User: The target is a cupin domain protein from Acetobacteraceae, possibly a single domain of it, and the binder is an antibody Fv.

Target: MTRIATACRYALAGVPLLMLAACAQPVAAPPQPKVTEVFRGHETALGQPLRFPTHDGTIVVSIYEIPPGARLPVHRHPQQRLAYVLAGQLRVSTPGGQSWNYKPGDVVMEMLDHWHSGETLGTETVRLLVIDQTEGNSPNVELHP

Starting design: VH: QVQLQESGPGLVKPSETLSLTCTVSGFSVDDSSFHWVRQAPGKGLEWLGVILEEDFTDYNTPFTSRLTISVDTSKNQFSLKLSSVTAADTAVYYCARIYNNGLAHWGQGTLVTVSS VL: EIVLTQSPDFQSVTPKEKVTITCRASQSVIKFLHWYQQKPDQSPKLLIKHANKLVSGIPSRFSGSGSGTDFTLTINSLEAEDAATYYCQQTFAMPLTFGQGTKLEIK

Backbone model:
């Protein structure tokens, strides 16, 4: 605790001996909440404006686990999905050859209406916290026809 | 009217390459993903792999070293080659297409027998 | 890969009865589970998509339910034409996989 150290420093600078009793054990800083902003943006991974539900809004939260060697099929999301990478290394790809790599702590702001797939890089299972913002009972996944 | 039709030899010798073609009518092969599924006599369905956009393929794990799926856009066809076949590869082979999130369009299937 | 296990493997049933077939996935597929019917010497036919969505043109006696790992296909008032083998299939992850099948016969 810097206050205890500061008080001792001031006491050594000529304060009477009675002030040395004020140099008690360092006091640990009180615990405080810590906030870390992990994402802020207005766009999807492709630079599209975000799309929020305006009627019959439904939030669906899922845990995805994608082991090494497993891959998601090529699909698209008509409505806004985001994901937070809990573990592993995720690659998102388009059939046209674009790709993005994500690591734990990253936010995947999913592209809207564009074909893509996901796969695990390396040997650690990918775990995702997936949040779908839908209207009605949509599964929010369309497989490539 | 959407149609898929498998064609190819019905008999293939062991260790040789099984080669099949799926002819597509009613839509373009450029716009779709195409799947191969097989069924050994008296057995269940086994997904083999998929191709889309000529360059994107994904194969079932046991077949990654033996299977090639390709597309010929000029003929509106896609094909399957399975190398080093054995009697275990005897099956009815189907081509199929995803529509509305399921395998909704199927060919009639063609039996391929692997025998000496 | 995701293994789908159906139950029963085989069932002999009387017309007009209710039939249920189950499919259990080795891990959650959410609702990306589909049902197919295959009659002898025919290609598979999609019946139910996304666990519970009846495909257009399929009779309303067919229905599906479930999510996650446990799914059910139900035939309410079986018809003679429903004698077939039924497969579940998942599209959550590659490779796409089918259940082993359930064969229904009519008494």
């Amino acid at each position: 605790m810097t206050r205890i150290a500061t008080a001792c420093r001031y006491a050594l600078a000529g304060v009477p001996l009675l002030m040395l009793a004020a140099c008690a054990q360092p006091v640990a800083a009180p615990p405080q909440p810590k906030v870390t902003e992990v994402f802020r943006g207005h766009e999807t991974a492709l630079g599209q404006p975000l799309r929020f539900p305006t009627h019959d809004g439904t939030i669906v939260v899922s845990i995805y686990e994608i082991p090494p060697g497993a891959r998601l099929p090529v699909h698209r999301h008509p409505q806004q999905r985001l994901a937070y990478v809990l573990a592993g290394q995720l690659r998102v790809s388009t059939p046209g050859g674009q790709s993005w790599n994500y690591k734990p702590g990253d936010v995947v702001m999913e592209m809207l209406d564009h074909w893509h797939s996901g796969e695990t890089l390396g040997t650690e299972t990918v775990r995702l916290l997936v949040i779908d913002q839908t209207e009605g009972n949509s599964p929010n996944v369309e497989l490539h026809p | 009217q959407v149609q898929l039709q498998e064609s190819g030899p019905g008999l293939v010798k062991p260790s040789e390459t099984l080669s099949l073609t799926c002819t597509v009518s009613g839509f373009s092969v450029d716009d779709s993903s195409f799947h191969w599924v097989r069924q050994a006599p008296g057995k269940g369905l086994e997904w083999l792999g998929v191709i889309l956009e000529e360059d994107f393929t994904d194969y079932n794990t046991p077949f990654t070293s033996r299977l090639t799926i390709s597309v010929d856009t000029s003929k509106n066809q896609f094909s399957l080659k399975l190398s080093s076949v054995t009697a275990a590869d005897t099956a009815v082979y189907y081509c199929a297409r995803i529509y509305n999130n399921g395998l909704a369009h199927w060919g009639q299937g063609t039996l391929v027998t692997v025998s000496s | 890969e995701i293994v789908l296990t159906q139950s029963p493997d085989f069932q002999s049933v009387t017309p007009k009865e209710k039939v249920t077939i189950t499919c259990r996935a080795s891990q959650s597929v959410i609702k990306f589970l589909h049902w197919y019917q295959q009659k002898p010497d025919q290609s598979p036919k999609l019946l139910i998509k996304h666990a519970n969505k009846l495909v257009s043109g399929i009779p309303s006696r067919f229905s599906g339910s479930g999510s996650g790992t446990d799914f059910t296909l139900t035939i309410n008032s079986l018809e003679a034409e429903d004698a077939a083998t039924y497969y579940c299939q998942q599209t959550f992850a590659m490779p796409l996989t089918f259940g082993q099948g359930t064969k229904l016969e009519i008494k």

Which site does the antibody cover?

Expert: It covers mostly loops: target R71 to V74, P95 and the C-terminal stretch from P139 to P145, along with Y64 on a strand. All structures and outcomes here come from computational prediction, and none is measured. Residues are numbered sequentially along each chain, not by an antibody scheme.

User: The starting design is the running best as we begin. What does heavy-chain E53→A do?

Expert: The modelled interface holds about level, so the running best stays. This CDR-H2 glutamate rests against target P95, whereas alanine makes no consistent contact. The lost contact appears to contribute little.

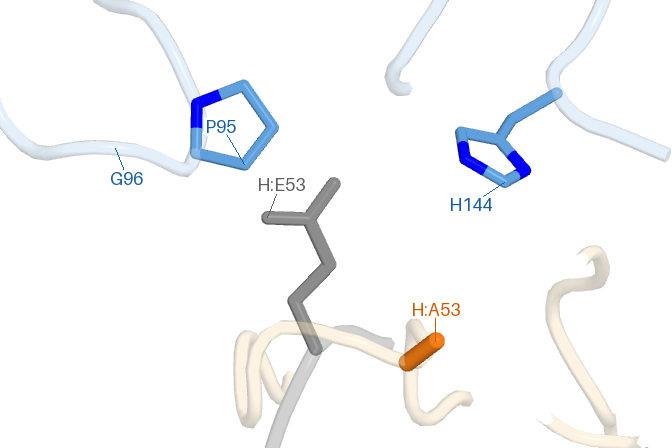
Heavy-chain E53→A is shown with the old side chain in gray, the new one in orange, and target P95, G96 and H144 in blue. Dashes in these pictures mark polar contacts in a single prediction; the description keeps to bonds found in a majority of the models.

User: How about heavy-chain N101→L?

Expert: It underperforms in silico and is dropped. In CDR-H3, the asparagine hydrogen-bonds to the backbone of target L143. Leucine's side chain cannot form that bond, which may explain the decline, but the variant's placement is too uncertain to describe its contacts.

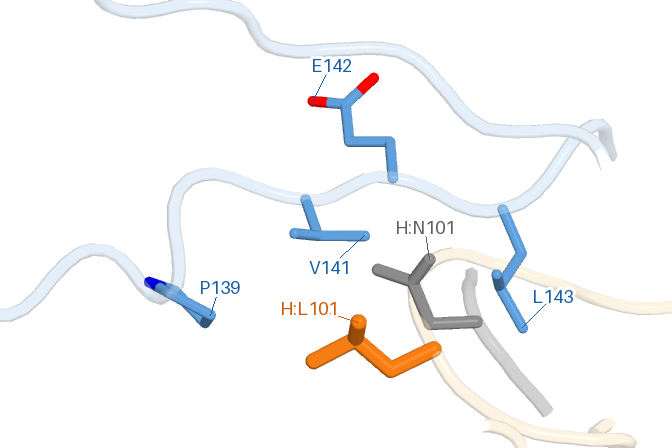
Heavy-chain N101→L appears with target P139, V141, E142 and L143.

User: What happens with light-chain Q27→Y?

Expert: This mutation is predicted to boost binding and joins the running best. The CDR-L1 glutamine only grazes target E65 and P67, while tyrosine lies against both. Aromatic rings often sit well on proline, so the broader side chain plausibly covers surface that glutamine leaves unused.

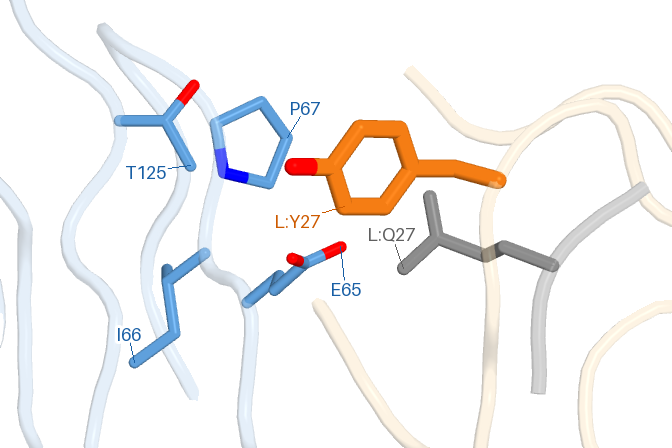
Light-chain Q27→Y is drawn beside target E65, I66, P67 and T125.

User: On that background, how does heavy-chain L52→M fare?

Expert: Predicted binding is essentially unchanged, and leucine stays. From CDR-H2, leucine contacts target V74 and H144. Methionine keeps only V74, but heavy-chain E53 now leans on target H144 and hydrogen-bonds to it, perhaps offsetting the loss.

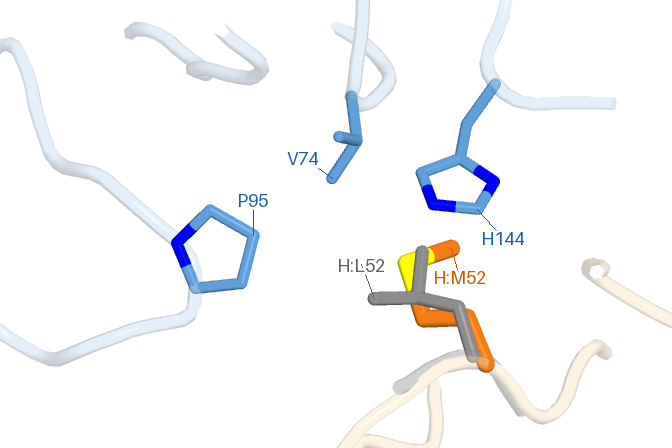
Heavy-chain L52→M is shown with target V74, P95 and H144.

User: The next round combines heavy-chain D31→H and R97→H. What is the result?

Expert: The pair outperforms the running best in silico, and both are carried forward. Position 31 in CDR-H1 only brushes target H144 and P145 with either residue. At the base of CDR-H3, H97 settles against target P145, which arginine hardly contacts, and heavy-chain S33 gains packing against target H144. A snugger fit around the target's C-terminus may be responsible, though neither mutation can be credited alone.

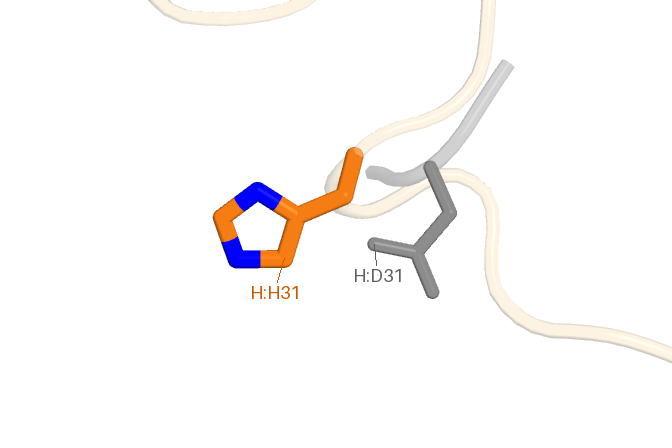
Heavy-chain D31→H is shown with no target residue near enough to draw.

User: What about heavy-chain I98→L?

Expert: The modelled interface deteriorates, so isoleucine stays. This CDR-H3 residue spans target L143 and P145, while leucine reaches only L143. Heavy-chain S33 also loses its packing against target H144, as does heavy-chain H97 against target P145. The two side chains are isomers, which suggests that the position of the branch matters here.

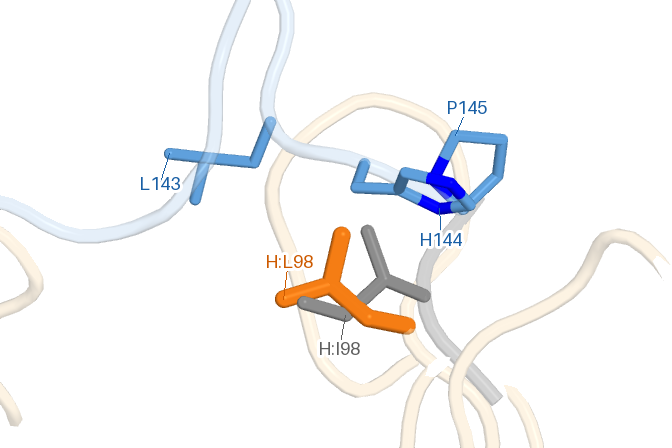
Heavy-chain I98→L appears beside target L143, H144 and P145.

User: And light-chain M94→L?

Expert: It performs about the same in silico and is not adopted. Both residues in CDR-L3 contact target R71 and P73 and form a backbone-to-backbone hydrogen bond with R71. Leucine adds target L72, while heavy-chain S33 loses its packing against target H144. Keeping both the backbone bond and hydrophobic character probably explains the tolerance.

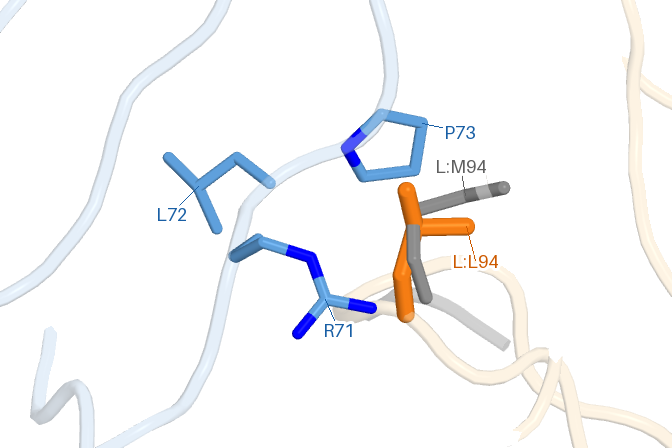
Light-chain M94→L is drawn with target R71, L72 and P73.

User: What does heavy-chain H97→Y give?

Expert: It is predicted to diminish binding, and the running best keeps histidine. Both rings sit against target P145, so the contacts do not explain the difference.

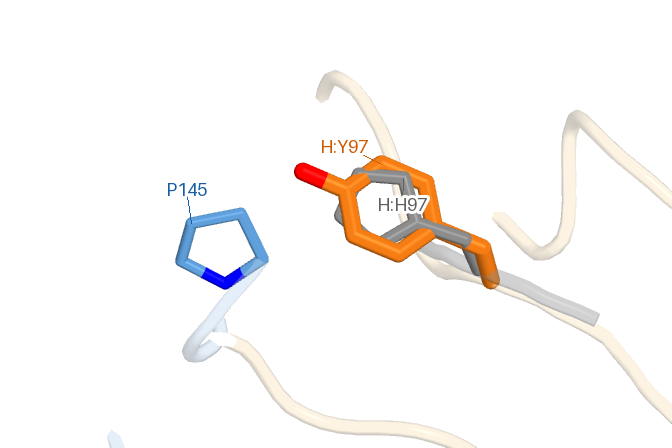
Heavy-chain H97→Y is shown next to target P145.

User: How does heavy-chain F56→I compare?

Expert: The modelled interface is about as good as before, and phenylalanine remains. Its ring in CDR-H2 covers target V74 and P95, whereas isoleucine meets only P95. A smaller hydrophobic side chain seems sufficient here.

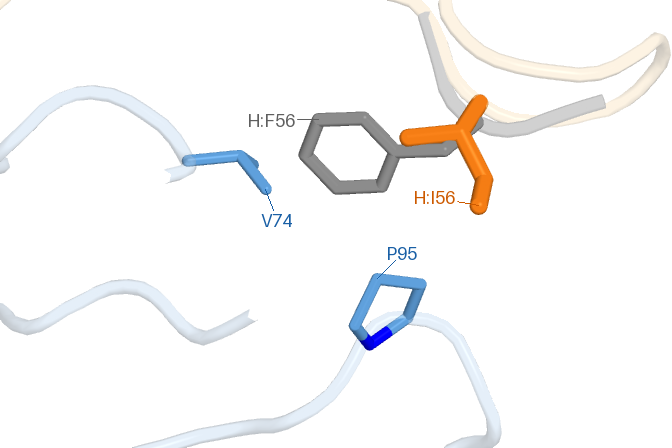
Heavy-chain F56→I appears with target V74 and P95.

User: What comes of heavy-chain N101→D?

Expert: Predicted binding holds steady, leaving the running best as it is. In that design, asparagine hydrogen-bonds to the backbone of target V141 and L143, and aspartate retains the L143 bond. Elsewhere, heavy-chain E53 gains a hydrogen bond to target H144, and light-chain H50 loses contact with target P139. Set beside the leucine result, this suggests that a small polar group suits the position.

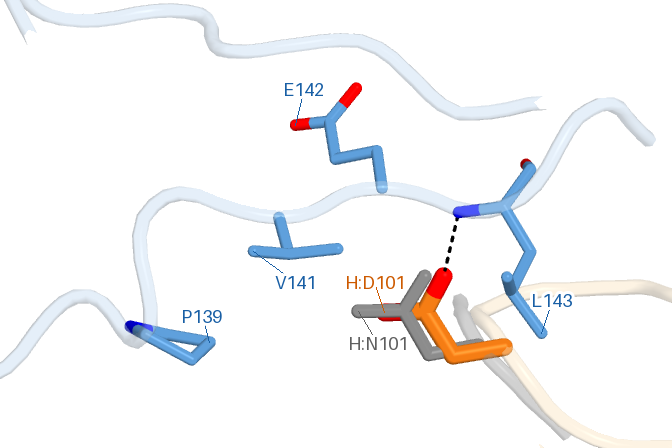
Heavy-chain N101→D is drawn beside target P139, V141, E142 and L143.

User: And heavy-chain L52→N?

Expert: This variant underperforms in silico and is set aside. Asparagine keeps leucine's contact with target V74 but not H144, and heavy-chain S33 loses its hydrogen bond to the backbone of target P145. Methionine also gives up H144 without a penalty, so the likelier causes are the lost bond or a polar amide facing a nonpolar valine.

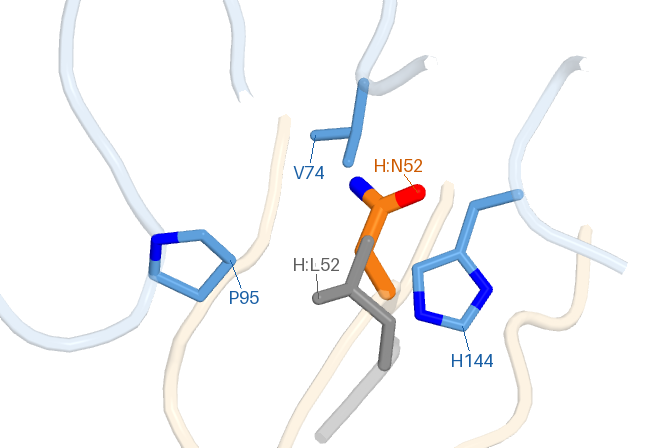
Heavy-chain L52→N is shown with target V74, P95 and H144.

User: What is the effect of heavy-chain H97→V?

Expert: With valine the modelled interface deteriorates, so histidine is retained. Histidine's contact with target P145 disappears, and valine finds no stable partner. Heavy-chain S33 loses its packing against target H144, although heavy-chain E53 gains a hydrogen bond there. Since tyrosine reaches P145 and also underperforms, histidine's particular size or polarity may matter beyond reach alone.

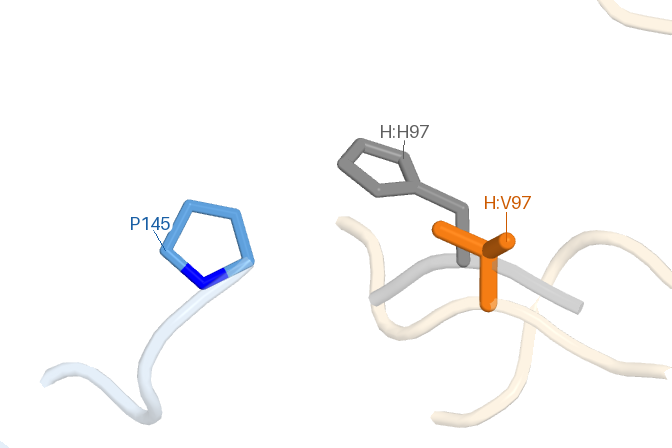
Heavy-chain H97→V appears with target P145.

User: This round pairs heavy-chain N101→V with light-chain T91→L. How does it go?

Expert: Together they are predicted to diminish binding sharply, and neither is kept. In the running best, the asparagine bonds to the backbone of target V141 and L143, and the CDR-L3 threonine touches L143. The variant cannot be placed reliably on the target. Losing polar bonds while crowding L143 is a possible cause, but the mutations' effects cannot be separated.

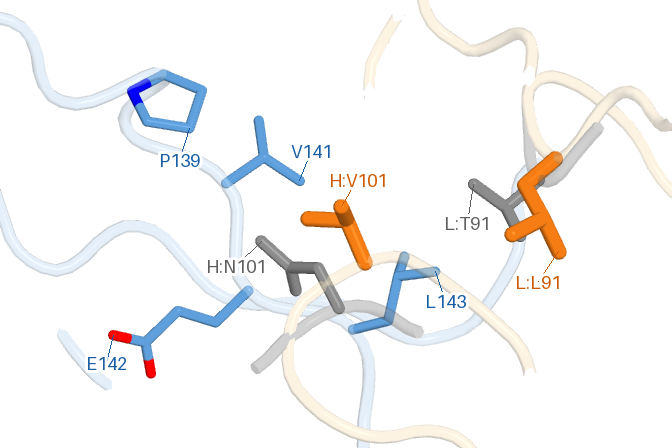
Heavy-chain N101→V and light-chain T91→L are drawn with target P139, V141, E142 and L143.

User: What about light-chain A93→I?

Expert: The modelled interface improves, and this becomes the running best. Alanine in CDR-L3 only skims target R71 and P73, while isoleucine nestles against target P67 and A70. Light-chain Y27 also gains a hydrogen bond to the backbone of target E65. The larger hydrophobic side chain probably fills space beside this loop and may help position the tyrosine.

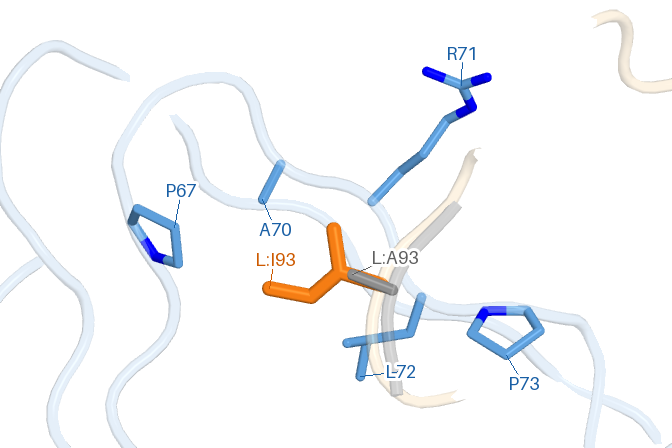
Light-chain A93→I is shown beside target P67, A70, R71, L72 and P73.

User: Which design is best overall?

Expert: It carries heavy-chain D31→H and R97→H with light-chain Q27→Y and A93→I. It far outperforms the starting design in silico, and its interface is predicted with confidence.

Final design: VH: QVQLQESGPGLVKPSETLSLTCTVSGFSVDHSSFHWVRQAPGKGLEWLGVILEEDFTDYNTPFTSRLTISVDTSKNQFSLKLSSVTAADTAVYYCAHIYNNGLAHWGQGTLVTVSS VL: EIVLTQSPDFQSVTPKEKVTITCRASYSVIKFLHWYQQKPDQSPKLLIKHANKLVSGIPSRFSGSGSGTDFTLTINSLEAEDAATYYCQQTFIMPLTFGQGTKLEIK

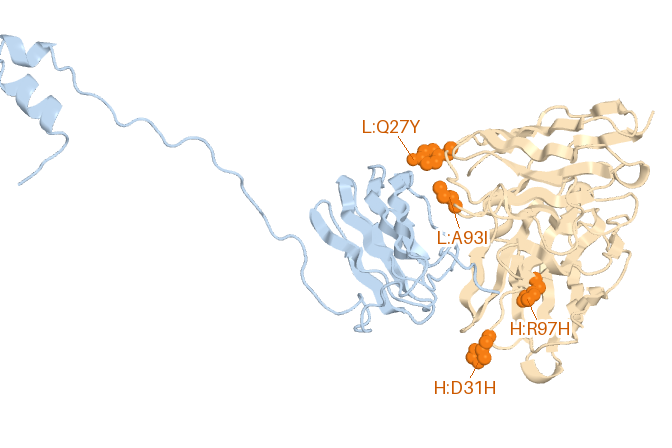
The whole final complex is shown with the target in pale blue, the binder in pale orange, and side chains that differ from the start as orange spheres.

User: What does this target want from a binder?

Expert: The predictions favor a close fit around target V141 to P145. On the heavy chain, that means S33 and a small polar residue at 101, asparagine or aspartate, bonding to the target backbone, with isoleucine at 98 and histidine at 97, the latter tested alongside H31.

They also favor hydrophobic residues near target V74 and P95: leucine or methionine at heavy-chain 52, and phenylalanine or isoleucine at 56. On the light chain, tyrosine at 27 and isoleucine at 93 cover the surface around target P67, and 94 accepts methionine or leucine. The salt bridge from heavy-chain D58 to target R71 and the contacts of light-chain I30, F32, H50 and F92 persist, though no round tests those positions.

The predictions disfavor asparagine at heavy-chain 52, tyrosine or valine at 97, and leucine at 98 or 101. They weigh most heavily against valine at heavy-chain 101 combined with leucine at light-chain 91.